The target was a Suppressor of fused-like domain-containing protein from Bacteroidaceae. The binder, a nanobody (VHH), was modelled against a site made up of helix, strand and loop residues.

Target sequence: MKRYASHFLFLPGHGYLKQYVVEIGEGQWVSRIFPLTEEVENTEWLPGVIALLTEVETDYPHFDTCCNILTAIPPVIEEELPYLIPWLFFPFDFTTMQPGAGTQRKLLLWQ

Starting nanobody: EVQLVESGGGLVQPGRSLTLSCAASGFTLGYKKMGWYRQAPGKQRELVAAIMGDNTKYADSVKGRFTISRDNAKNSIYLQMNSLRPEDTALYYCAKLDVGGGYYLGESDVDYWGQGTQVTVSS

The two are predicted to dock like this:
Amino acid sequence: MKRYASHFLFLPGHGYLKQYVVEIGEGQWVSRIFPLTEEVENTEWLPGVIALLTEVETDYPHFDTCCNILTAIPPVIEEELPYLIPWLFFPFDFTTMQPGAGTQRKLLLWQ
Amino acid sequence: EVQLVESGGGLVQPGRSLTLSCAASGFTLGYKKMGWYRQAPGKQRELVAAIMGDNTKYADSVKGRFTISRDNAKNSIYLQMNSLRPEDTALYYCAKLDVGGGYYLGESDVDYWGQGTQVTVSS
């Protein structure tokens, strides 16, 4: 089991969640997402943005910055999400909320 | 329309090396989950090595001897096989796996198979 957190967690169609934890279960798929708090242990902080993408979204990623930073009622998902692939995008342009020219992506599975 | 074409198999002496190639067509290789599997006569087909993005997995029997790699410019994956042993004798298959679904690397998780290339390690 591995836990990662970053400045934002991006969910296409929903938007950006500030300082969320992504948990990778023993089966090497996303198993939980929840807010990072002081009580959360064994979490690696990664600079940038973590995005949970389907295969299609991975091939054609779209970071829509006009719409949704979800800050009012944070979602908690405690179920296996086997078709969402966790990618770290770094460096990320937090002024535009878009990847920049130098942004690379790193797969957070099989680590 | 998806096709996987293996090459590079042959007859080699124990201790020697071979490089297998798999040329993919009908899709862009990129980060996708790919693998090499092998089947010896009378045995079940087993995973040899897998790659997804920059990350790799190996069967215990080949760790330290075999290396999987990807060349996106050639839309191909490779298996470098060093220190070959007679027990490595098998038909080797290139495979494209379902990108989702986490850790699963079984035969049932393979979307497309190549035709296979024979490797025979014998004196």
């Amino acid at each position: 089991m591995k836990r990662y957190a970053s400045h934002f967690l991006f969910l296409p169609g929903h938007g950006y969640l500030k300082q969320y934890v992504v948990e990778i279960g023993e089966g090497q798929w996303v198993s939980r997402i929840f807010p990072l708090t002081e009580e959360v242990e064994n979490t690696e902080w990664l600079p940038g943005v973590i995005a949970l993408l389907t295969e299609v979204e991975t091939d054609y990623p779209h970071f829509d910055t006009c719409c949704n930073i979800l800050t009012a009622i944070p979602p908690v998902i405690e179920e296996e999400l086997p078709y969402l692939i966790p990618w770290l995008f770094f460096p990320f342009d937090f002024t535009t909320m878009q990847p920049g020219a130098g942004t690379q992506r790193k797969l957070l599975l099989w680590q | 329309e998806v096709q996987l074409v293996e090459s590079g198999g042959g007859l080699v002496q124990p201790g020697r090396s071979l490089t297998l190639s798999c040329a993919a067509s009908g899709f862009t290789l990129g980060y996708k989950k790919m693998g090499w599997y092998r089947q010896a006569p009378g045995k079940q087909r087993e995973l040899v090595a897998a790659i997804m993005g920059d990350n790799t997995k190996y069967a215990d029997s080949v760790k330290g001897r075999f290396t999987i790699s990807r060349d996106n410019a050639k839309n191909s994956i490779y298996l470098q096989m060093n220190s070959l042993r007679p027990e490595d004798t098998a038909l080797y298959y290139c495979a494209k796996l379902d990108v989702g679904g986490g850790y699963y690397l079984g035969e049932s998780d393979v979307d497309y198979w190549g035709q296979g290339t024979q490797v025979t390690v014998s004196s």

Numbering runs sequentially along each chain and follows no antibody scheme. In the starting model, CDR1 lay against target E55, T58, D59 and W87, CDR2 against L107 and L109, and CDR3 against G27 to W29, E55, P82 and I85. All three loops also reached target W110. Each round tested mutations on the baseline, the best design up to that point. All structures and outcomes were computed rather than measured, so experiments might show different effects on binding.

## Round 1: K57V and G102M

The pair K57V and G102M was predicted to weaken binding and was dropped. Binder K57 had rested against target W110, while G102 had only grazed the target's G27 to W29 loop, P82 and W110. The variant could not be placed reliably. Valine may have been too short to reach the tryptophan, or methionine may have crowded the loop.

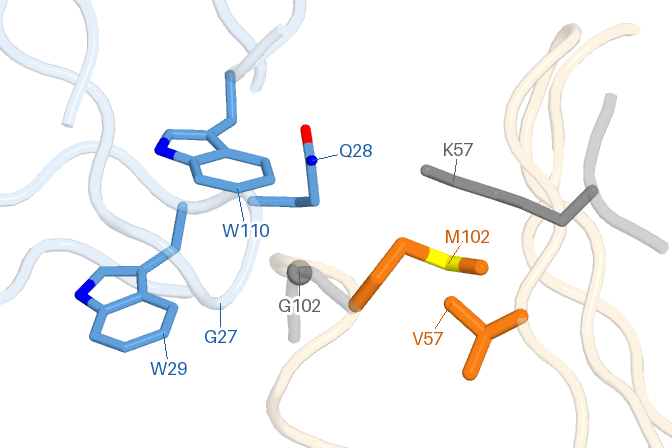
G102M and K57V near target G27, Q28, W29 and W110, with old side chains in gray, new ones in orange and target residues in blue. Only one of the repeated predictions is pictured each time, with dashes for its possible hydrogen bonds; the text counts only contacts that most of the models share.

## Round 2: K33Y and Y103K

Together, K33Y and Y103K were computed to be favorable, and this variant became the baseline. Binder Y33 hydrogen-bonded to target W110, against which the lysine had packed. Binder K103 kept the backbone hydrogen bond to target G27 and exchanged packing on Q28 for W110. Elsewhere, binder Y31 lost its bond to the target E55 backbone, and A50 and M52 lost their packing on target W110 and L107, respectively. Neither mutation could be credited alone.

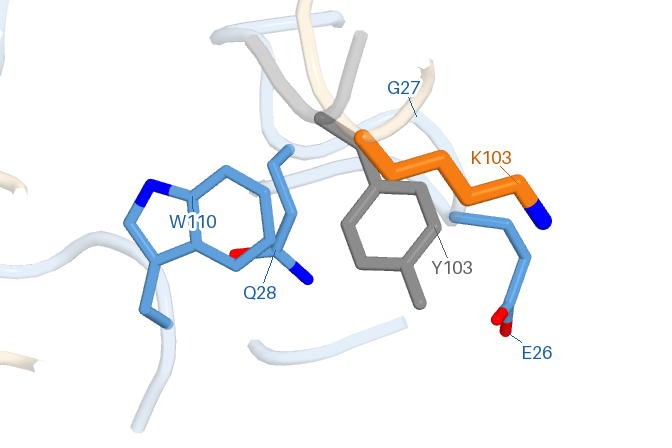
Y103K beside target E26, G27, Q28 and W110.

## Round 3: K32R and D98F

Binding was predicted to weaken with K32R and D98F, so the baseline stood. Binder R32 retained the salt bridge to target D59 and added one to E55. Binder F98 still lay against target Y83, but its ring could not supply the aspartate's hydrogen bond. That loss may have outweighed the added charge pairing.

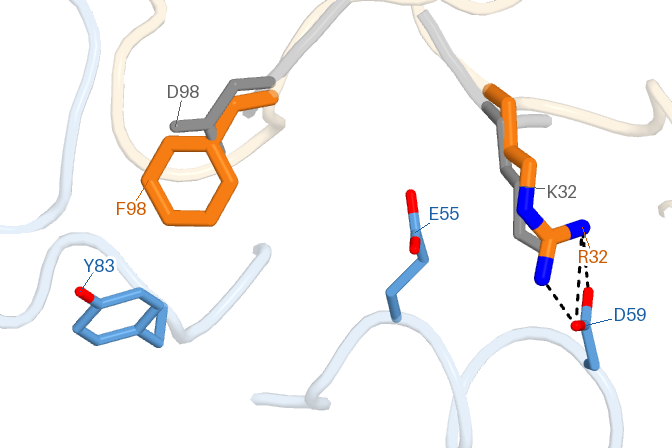
K32R and D98F with target E55, D59 and Y83.

## Round 4: K103S and L105I

K103S with L105I was computed to be strongly unfavorable and was discarded. Binder K103 had bonded to the target G27 backbone and leaned on W110, which binder L105 only brushed. No dependable complex emerged. Serine would offer less packing surface than lysine, and β-branched isoleucine might have altered the shape of CDR3.

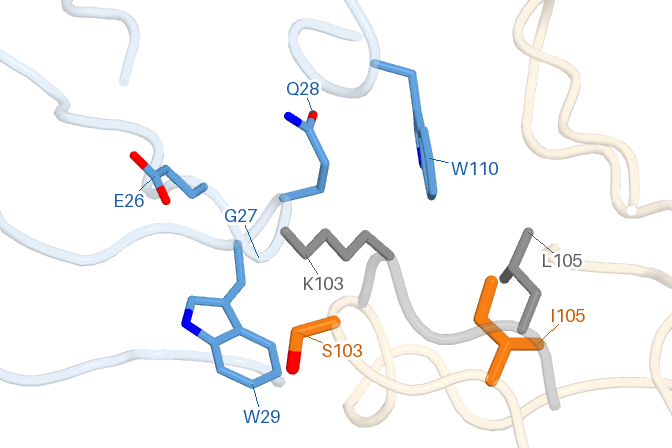
K103S and L105I near target E26 to W29 and W110.

## Round 5: M52I and D54F

The combination of M52I and D54F was predicted to weaken binding greatly, and neither was kept. Binder M52 had packed against target W110, with D54 at the fringe of target K106 and L107. The variant's placement was uncertain. Losing either a flexible side chain beside the tryptophan or a negative charge near the lysine could have contributed.

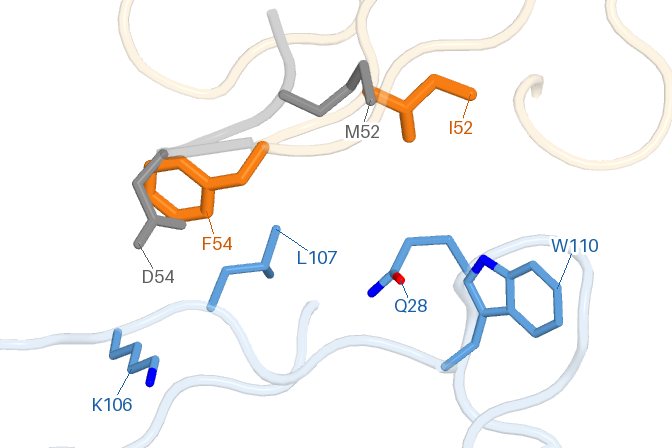
M52I and D54F with target Q28, K106, L107 and W110.

## Round 6: M52F and N55M

M52F and N55M were computed to be highly unfavorable as a pair, leaving the baseline unchanged. Both original residues had contacted target W110, and binder N55 had also hydrogen-bonded to the backbone of target L109. A methionine side chain cannot reproduce that amide interaction, a plausible cost, although no reliable model of the variant was available to confirm it.

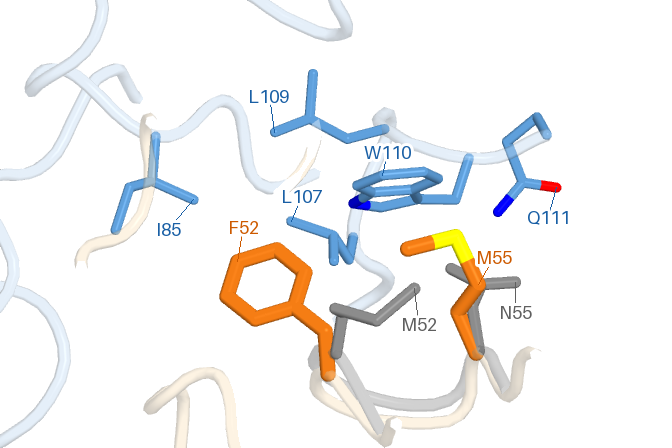
N55M and M52F, overlaid on the earlier design's pose, near target L107, L109, W110 and Q111.

## Round 7: Y33K and D111L

Y33K, which restored the starting lysine, and D111L were jointly predicted to strengthen binding and were carried forward. Binder K33 packed against target W110 in place of the tyrosine's hydrogen bond. Binder M52, K57 and Y104 gained packing on target L107, W110 and W29, respectively. Binder position 111 had no stable contact before or after, so any contribution from it was presumably indirect. The hydrogen bond gained in round 2 appeared dispensable.

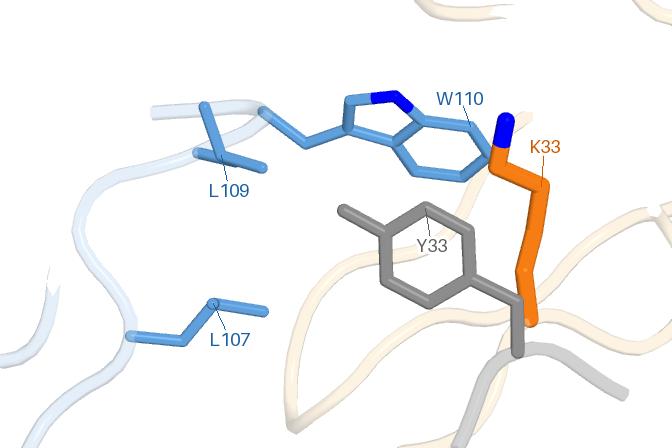
Y33K beside target L107, L109 and W110.

## Round 8: I51T and G102I

Introducing I51T and G102I was predicted to weaken binding sharply, and the baseline was retained. Binder position 51 remained marginal to target W110. Binder I102 formed a backbone hydrogen bond with target G27 and packed against Q28 and W110. However, the hydrogen bonds from binder D98 to target Y83 and from binder G100 to target W29 disappeared, as did the packing of binder K103 on target Q28. The larger residue may have made its contacts at its neighbors' expense.

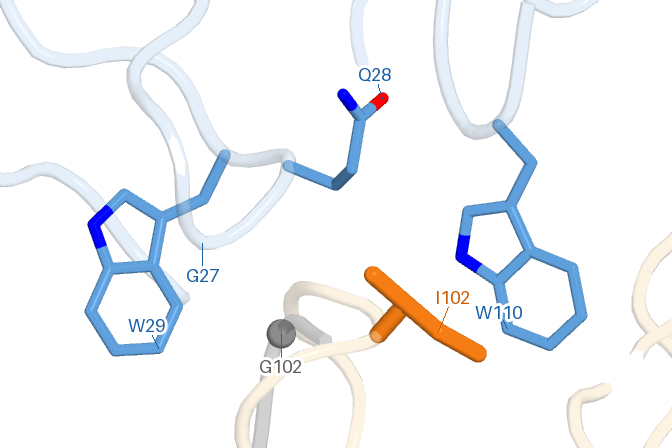
G102I among target G27, Q28, W29 and W110.

## Round 9: V99Y and G102I

V99Y combined with G102I was computed to be very unfavorable and was set aside. Binder V99 had fitted against target Y83 and I85, a hydrophobic surface where tyrosine may have been too bulky. The new contacts could not be established. G102I was common to this round and the previous one, which suggested, without proving, that CDR3 depended on the small size or flexibility of glycine there.

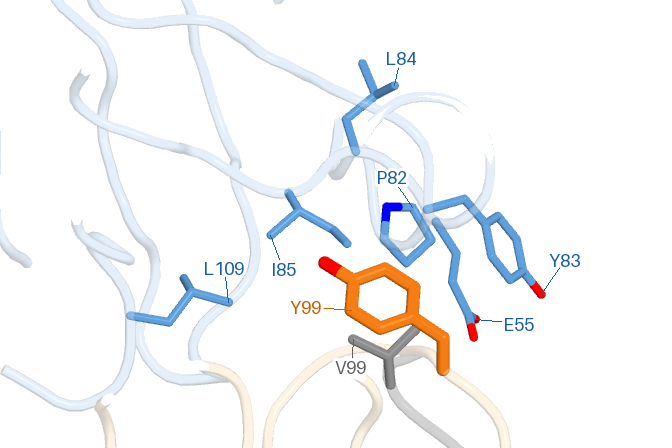
V99Y near target E55, P82, Y83 and I85.

## Round 10: M52F and L97I

Binding was predicted to strengthen with M52F and L97I, and both entered the baseline. Binder F52 touched the same target residues as the methionine, L107, L109 and W110, and a rigid aromatic ring may have filled this nonpolar patch better. Binder position 97 made no persistent contact in either form. The binder's G101 backbone gained a hydrogen bond to target W29, while Y104 lost its packing on that tryptophan. This result pointed to N55M as the likelier liability in round 6, though the baselines differed.

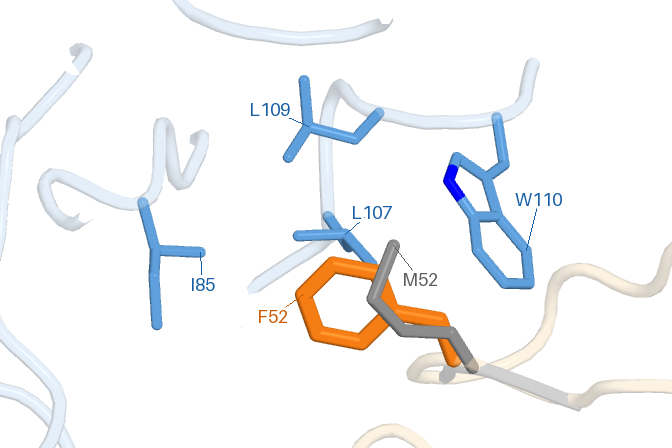
M52F with target I85, L107, L109 and W110.

## Round 11: F52I and K103R

F52I and K103R were computed to be strongly unfavorable and were not adopted. Binder I52 reached target L107 and W110 but no longer L109. Binder R103 kept the contacts with target G27 and added a salt bridge to E26, while binder Y31 and D98 lost packing on target I85 and Y83, respectively. Together with round 5, this suggested that isoleucine fitted position 52 poorly, although it was never tested alone.

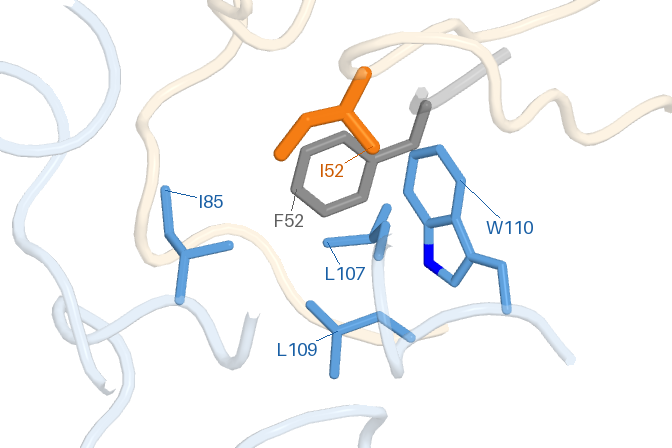
F52I with target I85, L107, L109 and W110.

## Round 12: Y31W and K103L

Y31W with K103L was predicted to leave binding essentially unchanged, so the baseline stayed. Binder W31 kept the tyrosine's packing on target T58, I85 and W87, adding contact with E55 and a hydrogen bond to D59. Binder L103 preserved the backbone bond to target G27 but packed on Q28. Binder K32, G102 and Y104 also gained contacts, whereas V99 lost its hold on target E55, Y83 and I85. The gains and losses may have cancelled.

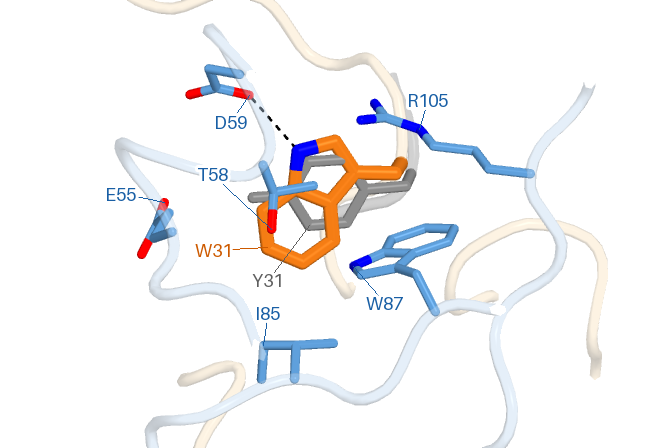
Y31W among target E55, T58, D59, I85 and W87.

## Round 13: G101A and Y104D

The effect of G101A and Y104D was computed to be roughly neutral, and they were not carried forward. Binder A101 maintained the hydrogen bond to target W29, which came from the backbone and needed no particular side chain. Neither tyrosine nor aspartate at binder position 104 engaged the target steadily, consistent with tolerance of so large a chemical change.

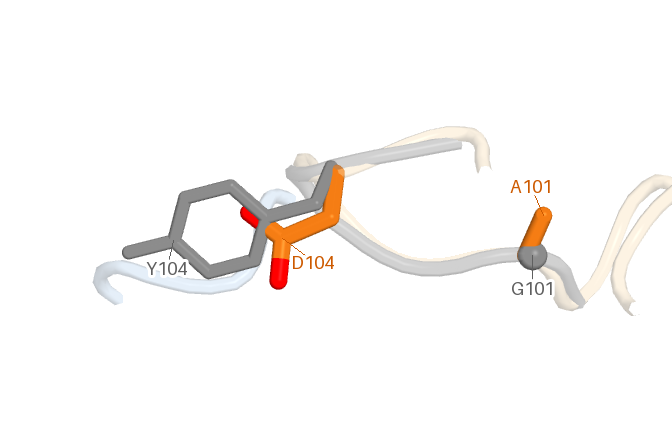
G101A and Y104D, with no target residue near enough to be drawn.

## Round 14: G53R and K103E

G53R and K103E were predicted to weaken binding substantially and were rejected. Binder G53 had only skimmed target L107, and K103 had lain against target G27. The modelling settled on no trustworthy arrangement. Arginine may have lacked room beside the target leucine, or glutamate may have been repelled by target E26.

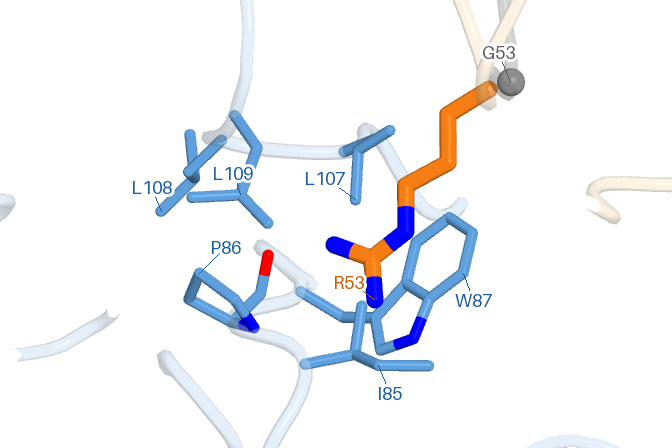
G53R, overlaid on the earlier design's pose, near target I85, W87, L107 and L109.

## Round 15: Y31V and G100W

Pairing Y31V with G100W was computed to be highly unfavorable, and the baseline held. Binder Y31 had spanned target T58, I85 and W87, and the G100 backbone had bonded to target W29. With no reliable structure for the variant, the causes remained conjectural: valine would cover less of that surface, and tryptophan might not fit where the loop approached so closely.

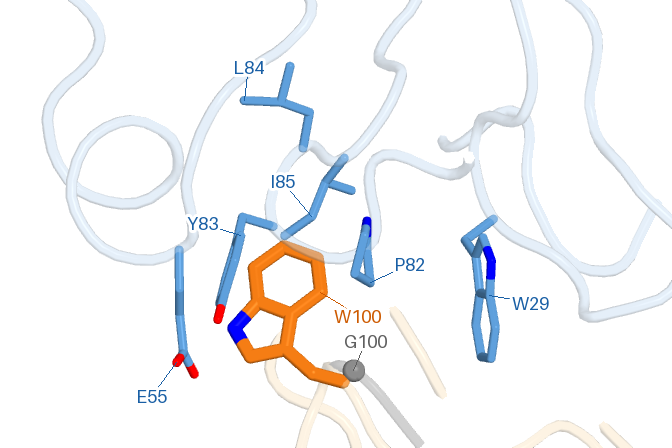
G100W near target W29, E55, P82, Y83 and I85.

## Round 16: F52W and K103L

Binding was predicted to weaken greatly with F52W and K103L, so neither was retained. Binder F52 had covered target L107, L109 and W110, and K103 had bonded to target G27, but the variant's contacts were unresolved. Because K103L had been tolerated alongside Y31W, the likelier cause was a tryptophan too large for position 52.

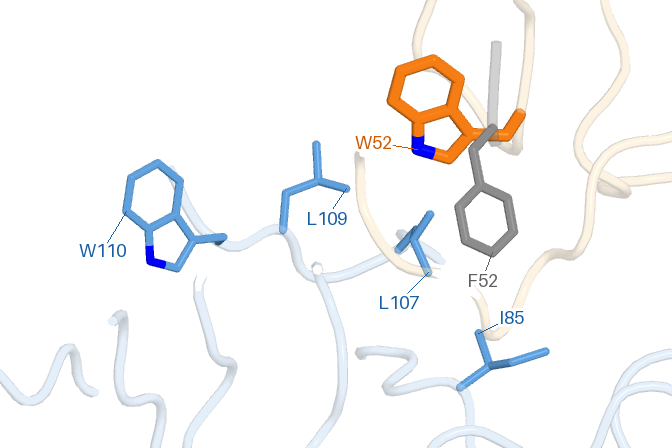
F52W with target I85, L107, L109 and W110.

## Round 17: F52R and K57D

F52R plus K57D was computed to be strongly unfavorable and did not replace the baseline. Both original residues had packed against target W110, and the variant had no well-defined binding mode. Arginine would bring a charge to the target's leucine patch, while aspartate lacks the long aliphatic stem that lysine can lay against a ring. Either could have been responsible.

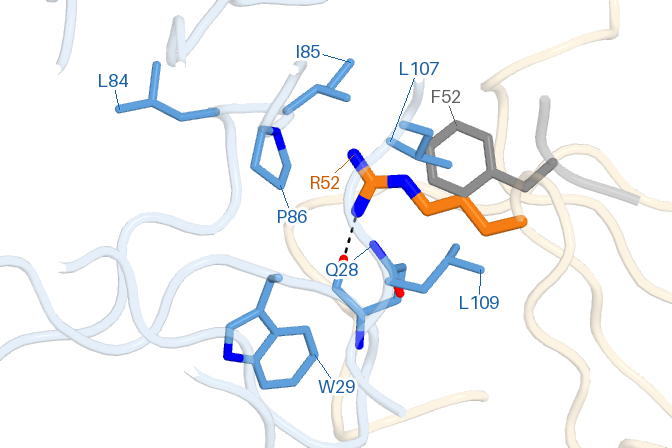
F52R near target W29, I85, L107 and L109.

## Overall best design

The round 10 variant ranked highest. It differed from the start by M52F, L97I, Y103K and D111L, had a confidently modelled interface, and was predicted to bind far more strongly.

Final nanobody: EVQLVESGGGLVQPGRSLTLSCAASGFTLGYKKMGWYRQAPGKQRELVAAIFGDNTKYADSVKGRFTISRDNAKNSIYLQMNSLRPEDTALYYCAKIDVGGGKYLGESDVLYWGQGTQVTVSS

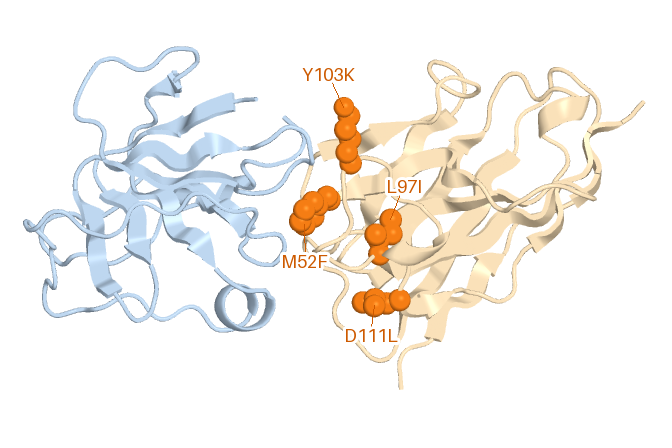
The whole final complex, with the target in pale blue, the binder in pale orange and side chains that differ from the start as orange spheres.

## What the predictions favored

The predictions favored a binder that surrounded target W110, here with K33, A50, F52, N55, K57 and L105. Phenylalanine appeared to suit position 52 best, covering target L107 and L109 as well, while the N55 amide bonded to the target backbone. In CDR1, the preferred designs had an aromatic residue at 31 over target T58, I85 and W87, and lysine at 32 opposite target D59.

In CDR3, they combined a hydrogen-bonding aspartate at 98 for target Y83, a compact valine at 99, and small residues at 100 to 102, where the backbone could approach target W29. Position 103 bonded to target G27 through its backbone and carried lysine in the best design. Alanine at 101 and aspartate at 104 were tolerated together.

The predictions argued against bulk at binder glycines 53, 100 and 102, against isoleucine, tryptophan or arginine at 52, against shortening K57, and against giving up the hydrogen bonds of N55 and D98. All mutations were tested in pairs, so these preferences remained inferences. Added contacts alone were a poor guide, as variants that gained salt bridges while losing established contacts were computed to be unfavorable.